The target is a cystatin domain-containing protein from Phytophthora, and the sequence used may cover just one domain.

Target sequence: MASPGLINWERLSGHRDEDAFEVVNDGISVLQEGNYQINVDLHHSQPRQSYNVVFKVWHHKTLLAQCSRPLRTKKAISLSLLEMRCQLPALTKLRVEFLAPGFAFHESRIVLRLLQ

Starting minibinder: MSEEELERREEELRRRFEEMKRELEENPEFLEWKARNKGSGKRQAFIWLRSPRLLVIFFFWDN

Folding the sequences together gives this model.
């Protein structure tokens, strides 16, 4: 079942002083200033409804990027991707918002990496 | 980008996705999380701080 909006996050374990990330209710807190790489690999059905945007990546309230079209596929399951790098300040929040009603989501991932 | 190049890229990304999933299947914390959420009908994400600088959020939509 597709679910537009923010995904509810389950907290894993505590966090350590050296960690660059902390999971919060509606996103990921960036704990260290630096250059980050963000990858979103979203597998999904083609929705029956019109859509403009598949997902958005937010830094606090500022739009960092969005994905408007999936890669083409010969199968019923499509792949929508984002790969980007950005400089982020410490003590701020990243969120991924899924926007296209009518998508059925499949196994997907978000990868965040603090680069050297 | 030609249709052939798009198909190759999609296959490569799918292969990399499956490789990461295989690594997760060796993680005891993930296996416990998966067992707790199996058959619930809930959409769940496993949040994996693979290192202090690498966070992976792996989504499983159990239908």
């Amino acid at each position: 079942m597709a679910s537009p909006g923010l995904i509810n996050w389950e907290r894993l374990s505590g966090h350590r002083d050296e960690d660059a990330f902390e999971v919060v209710n509606d996103g990921i807190s960036v704990l260290q200033e630096g250059n980050y790489q963000i990858n979103v690999d979203l597998h999904h059905s083609q929705p029956r409804q019109s859509y403009n945007v598949v997902f958005k990546v937010w830094h606090h309230k500022t739009l960092l990027a969005q994905c408007s079209r999936p890669l083409r596929t010969k199968k019923a399951i499509s792949l929508s991707l984002l790969e980007m790098r950005c400089q982020l300040p410490a003590l701020t929040k990243l969120r991924v918002e899924f926007l296209a009603p009518g998508f059925a989501f499949h196994e997907s991932r978000i990868v965040l990496r603090l680069l050297q | 980008m030609s249709e052939e190049e798009l198909e190759r890229r999609e296959e490569e990304l799918r292969r990399r996705f499956e490789e990461m999933k295989r690594e997760l299947e060796e993680n005891p914390e993930f296996l416990e999380w998966k067992a707790r959420n199996k058959g619930s009908g809930k959409r769940q994400a496993f949040i994996w701080l693979r290192s202090p600088r690498l966070l992976v959020i792996f989504f499983f939509w159990d239908n």

The site centred on the target's S108–L114 strand and nearby hydrophobic residues, including I7, W9, F21 and I28. The 63-residue binder paired its second strand with that strand, while its first helix lay across target L71, R72, L79, L81 and E107. Every gain, loss or lack of change described here is a computed estimate, as is every structure; nothing was measured.

## Variant 1

W33Y/F46L/F59N ranked far worse than the start, which remained the working design. No reliable binding pose emerged. Binder W33 and F46 had contributed little contact, whereas F59 had nestled among target I7, W9, R109 and I110. Trading that ring for a small polar amide was the likeliest cause.

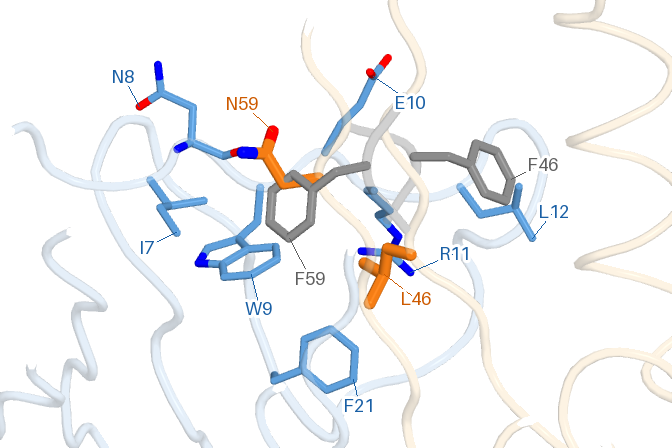
F59N and F46L near target I7, W9 and L12, with old side chains gray, new ones orange and target residues blue. These views use one predicted model apiece and draw its polar contacts as dashes; the description keeps to bonds found in a majority of the models.

## Variant 2

I47V/P52Y/L55I was predicted to diminish binding. Binder positions 52 and 55 kept their partners, but in the first strand V47 reached only target V23, where isoleucine had also touched W9, E10 and L12. The shorter side chain may have left that surface poorly covered.

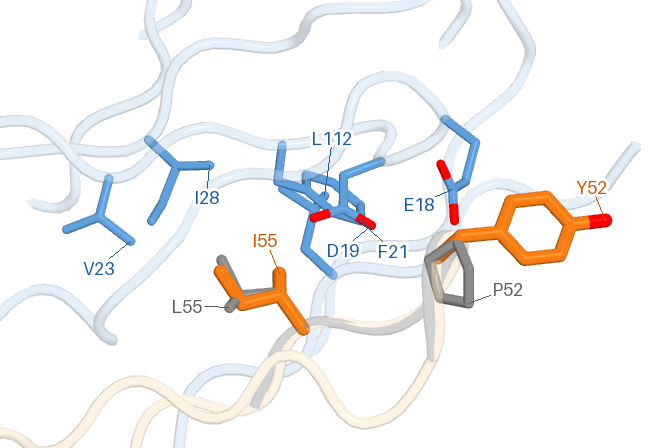
L55I and P52Y beside target E18, F21, I28 and L112.

## Variant 3

With N37V/R53Y/L55P/F58H, the modelled interaction got much weaker, and the binder could not be placed with confidence. Its L55 had rested against target F21, I28 and L112 and shared a backbone hydrogen bond with L112. Proline lacks an amide hydrogen and distorts strands, so it plausibly disrupted the pairing.

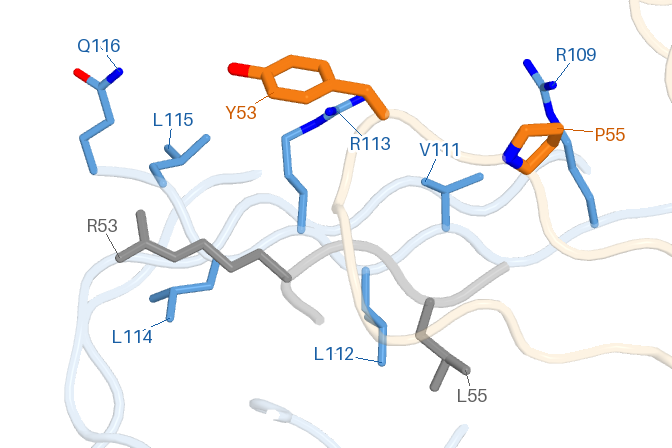
L55P and R53Y laid onto the working design's pose, near target L112 and L114.

## Variant 4

F46M/R53Y/L54Y ranked worse. Binder M46 found target L12, Y54 added target V111 to its R113 contact, and Y53 preserved the hold on target L114. Binder F59 slipped off target R109, but the contacts mostly grew and did not readily explain the decline.

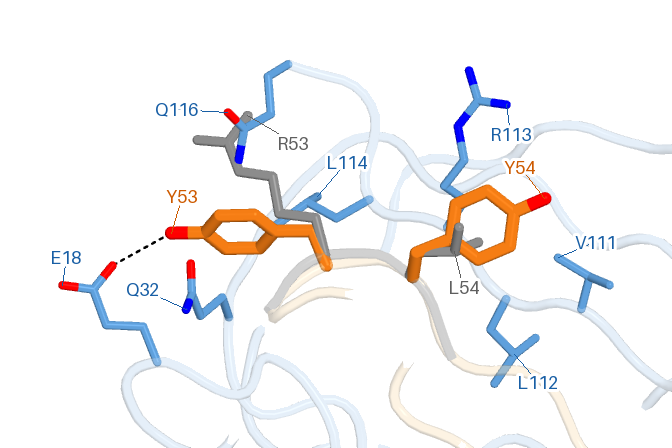
R53Y and L54Y alongside target V111, R113 and L114.

## Variant 5

K21W/A45L/R53F/F58W was predicted to be very harmful. In the binder's first helix, K21 had formed a salt bridge with target E107. Both new tryptophans leaned on target R109, the pose shifted, and binder E3 lost its bridge to target R72. Added bulk may have displaced the helix. Binder F53 retained the arginine's contacts.

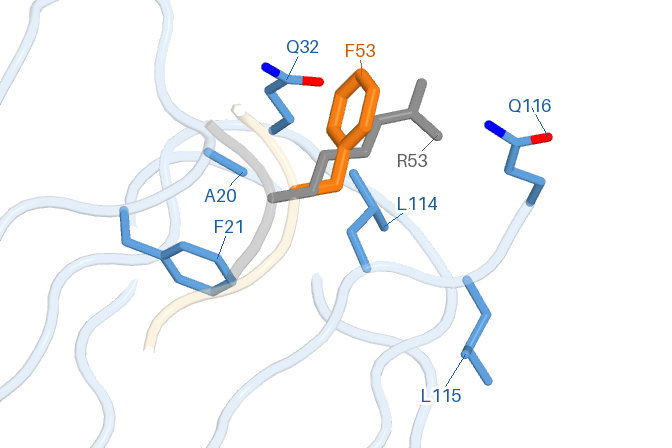
R53F near target F21, L114 and Q116.

## Variant 6

R9Y/E10L/K21R/I57Y weakened the modelled interaction. In the second strand, Y57 still touched target I110 but lost isoleucine's contacts with W9 and I28, suggesting a poor fit for the ring. On the helix, Y9 replaced a salt bridge to target E83 with a hydrogen bond, L10 left target L71 and R72 for L79, and R21 kept the bridge to target E107.

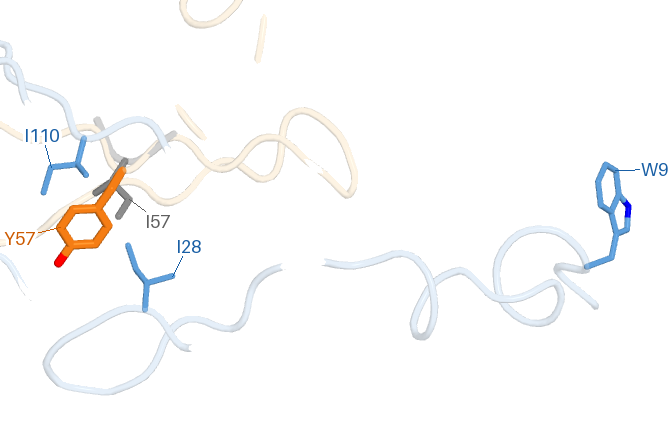
I57Y with target W9, I28 and I110.

## Variant 7

L6Y/E29V/R43W/I57M was predicted to be harmful. New contacts appeared, including binder V29 on target L12 and binder W43 on target F105 and H106. However, M57, like the tyrosine before it, lost target W9 and I28, and binder F59 again left target I7. Peripheral gains apparently could not offset looser central packing.

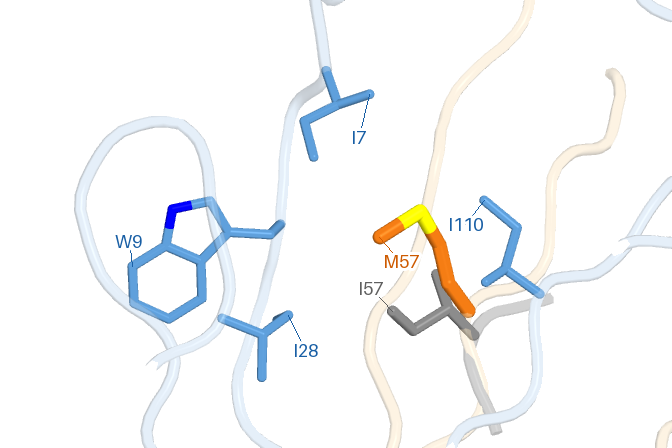
I57M among target I7, W9, I28 and I110.

## Variant 8

E10D/I47V/L55E ranked much worse and gave no dependable pose. In the earlier arrangement, binder E55 would have brought a charge against target F21, I28 and L112. Burying a carboxylate is costly, although shortening binder positions 10 and 47 may also have mattered.

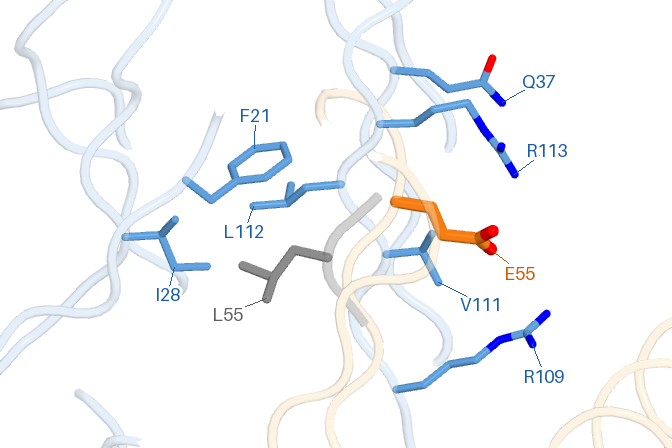
L55E superimposed on the working design's pose, beside target F21, I28 and L112.

## Variant 9

Predicted binding diminished with E10Q/P52K/R53E. In the loop between the binder's strands, E53 gained a hydrogen bond to target Q116, while K52 lost proline's contact with target E18. Binder Q10 came away from target L71 and R72, and binder E3 lost its salt bridge, so a loosened helix may have contributed.

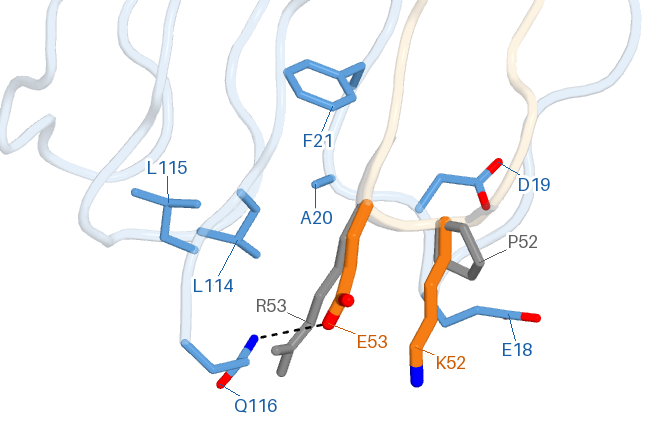
R53E and P52K near target E18, A20, L114 and Q116.

## Variant 10

L49V/L55Q/V56L/F59H was predicted to diminish binding sharply, leaving the binder's placement uncertain. Two hydrophobic side chains of its second strand became polar together: L55, which had met target F21 and I28, and F59, which had met target I7 and W9. Either loss could have been responsible.

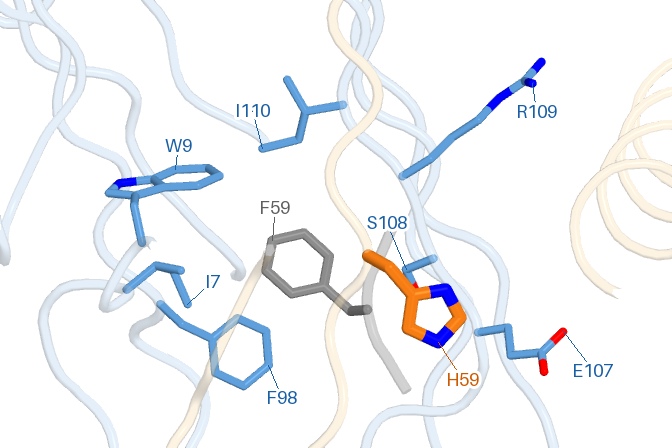
F59H beside target I7, W9 and I110.

## Variant 11

The modelled interaction became far weaker with L6K/L49N/P52I, and no convincing complex formed. Binder L6 had lain against target L71 and R72, where lysine might be repelled by the arginine. Binder L49 had covered target D19 and F21, and asparagine would offer that aromatic ring less nonpolar surface.

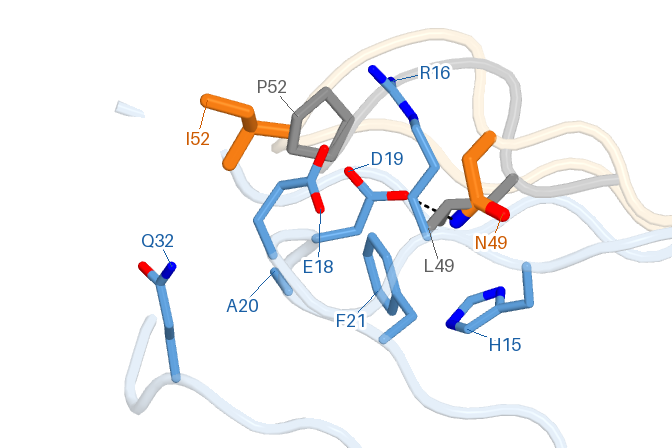
L49N and P52I near target E18, D19, A20 and F21.

## Variant 12

E7K/R53D/L55Q ranked far worse, without a trustworthy pose. Binder E7 had lacked a consistent partner, and R53 had held target L114 partly through its backbone. Suspicion therefore fell mainly on polar glutamine at binder position 55, though the two charge reversals could not be excluded.

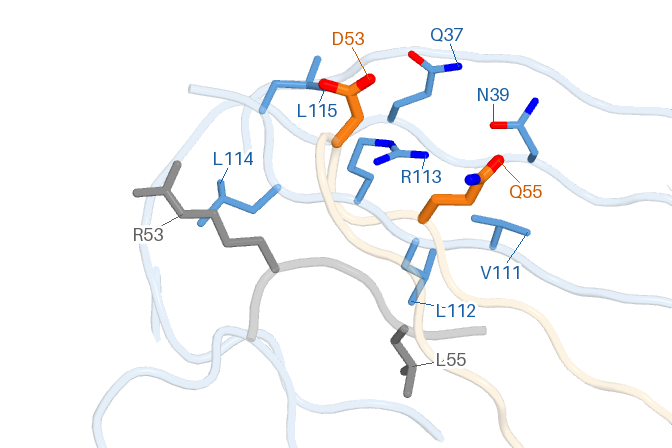
L55Q and R53D overlaid on the working design's pose, near target L112, R113 and L114.

## Variant 13

R43M/R53L/F59H/F60Y was predicted to be severely harmful, and the binding mode was unresolved. Binder R43 had hydrogen-bonded to target S3, and binder F60 had touched target E107. The stronger suspect was F59H, since histidine is smaller and more polar than the ring that had covered target I7, W9 and I110.

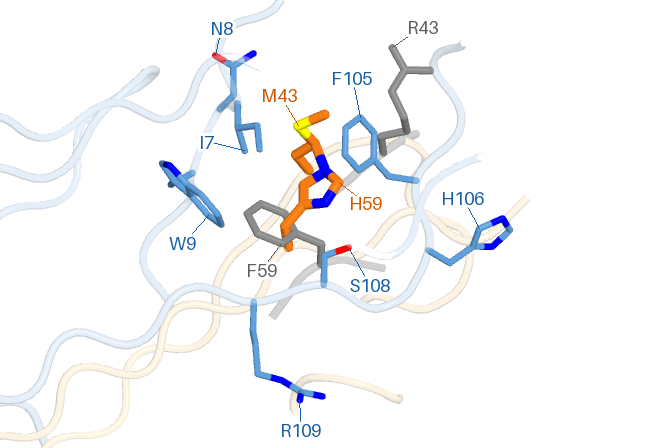
F59H and R43M with target I7, W9, F105 and S108.

## Variant 14

L13I/R53G/L54M was predicted to boost binding and became the working design. Binder I13 kept target L79 and L81, while neighbouring R14 gained a hydrogen bond to the backbone of target I77. Binder M54 spanned target V111 as well as R113.

Binder G53 gave up packing against target L114 but kept the backbone bond, and binder P52 released target E18 and A20. Glycine may have relaxed the loop, though no swap was tested alone. Reaching V111 was no guarantee of improvement, as Y54 had done so too.

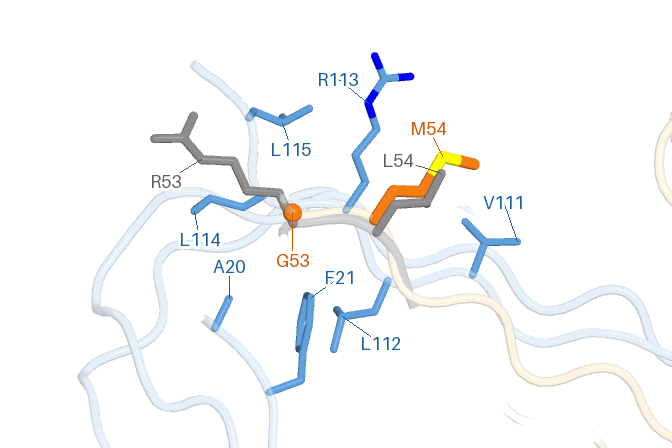
R53G and L54M beside target V111, R113 and L114.

## Variant 15

F46D/W48V/F59W ranked far worse than the new working design and could not be positioned reliably. Binder F46 and W48 had made little or no target contact, but their replacement might have destabilised the first strand. Tryptophan may also have been too large for the space F59 occupied between target I7, W9 and I110.

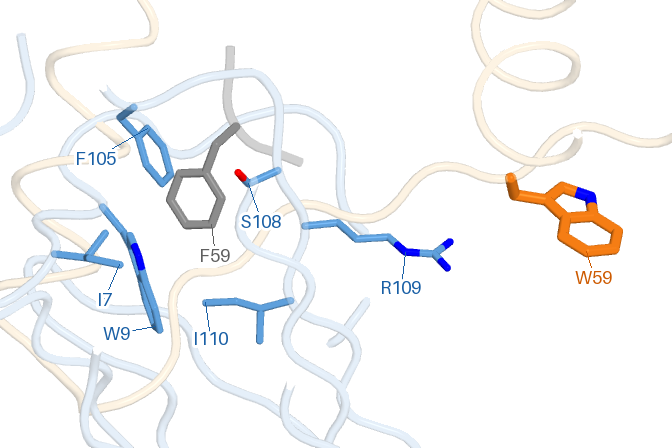
F59W laid onto the working design's pose, among target I7, W9 and I110.

## Variant 16

With W33F/R43I/Q44L/M54E, the modelled interaction got stronger, and all four swaps entered the working design. F33, in the binder's second helix, engaged target L12, which tryptophan had not steadily reached. Binder I43 settled on target F105, which arginine had only grazed, while L44 had no lasting partner.

Binder E54 retained target V111 and R113. Its charge could suit the arginine, although no salt bridge appeared. Binder I57 also picked up packing on target I110. Adding hydrophobic contact around a preserved strand pairing plausibly helped, despite binder R50 approaching the like-charged target R109.

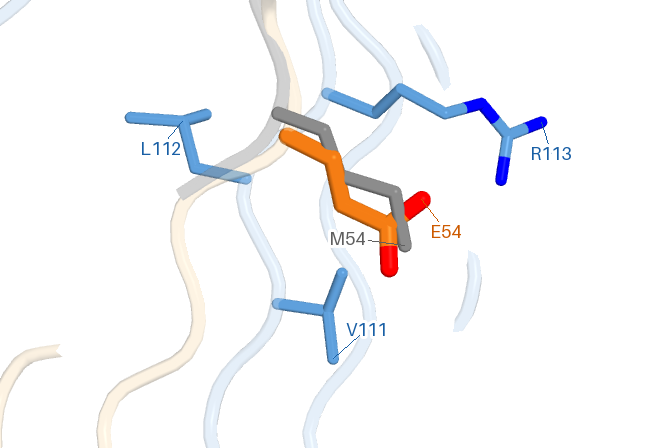
M54E with target V111, L112 and R113.

## Variant 17

I43V/I47P/E54L/L55Q was predicted to diminish binding greatly and was not kept. Binder Q55 held its backbone bond to target L112 but lost I28. Binder P47 lost target L12, and V43 exchanged target F105 for a backbone bond to target E10. Contacts at binder position 54 were unchanged. Reduced hydrophobic packing, perhaps compounded by proline in a strand, offered a reasonable explanation.

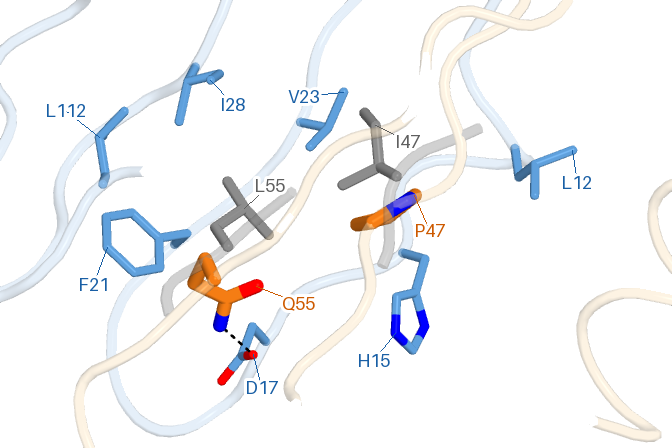
L55Q and I47P near target L12, F21, V23 and I28.

## What the predictions favor

Variant 16 was the best overall and ranked far better than the start, from which it differed by L13I/W33F/R43I/Q44L/R53G/L54E.

Final sequence: MSEEELERREEEIRRRFEEMKRELEENPEFLEFKARNKGSGKILAFIWLRSPGELVIFFFWDN

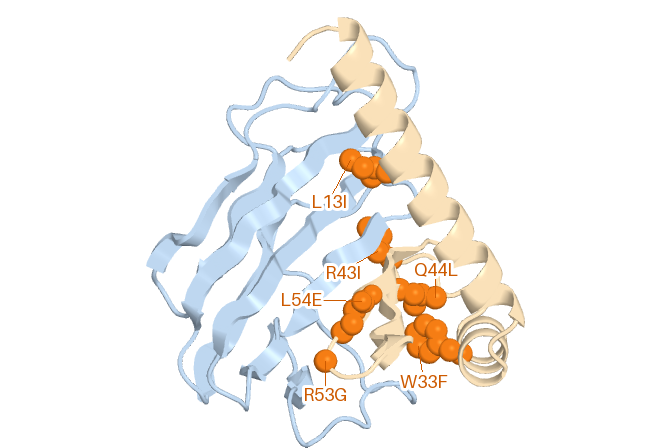
The final complex, with the target pale blue, the binder pale orange and side chains that differ from the start as orange spheres.

The predictions favored a binder whose backbone at positions 53, 55, 57 and 59 paired with target L114, L112, I110 and S108. Along it, the preferred side chains were hydrophobic: leucine at 55 against target F21 and I28, isoleucine at 57 against target W9, I28 and I110, and phenylalanine at 59 against target I7, W9 and I110. Glycine at 53 and methionine or glutamate at 54 accompanied the gains.

Around that strand, the favored design placed nonpolar F33 and I47 on target L12, I43 on target F105, I13 on target L79 and L81, and F17 on target H43 and R109. Its first helix supplied complementary charges, with E3, E7 and E10 facing target R72, R9 facing target E83, and K21 facing target E107.

Because swaps always came in groups, individual preferences remained inferences. The predictions argued against polar residues at binder positions 55 and 59, proline within either strand, shortening I47, larger rings at 57 or 59, and sacrificing helix salt bridges or central packing for extra contacts at the rim.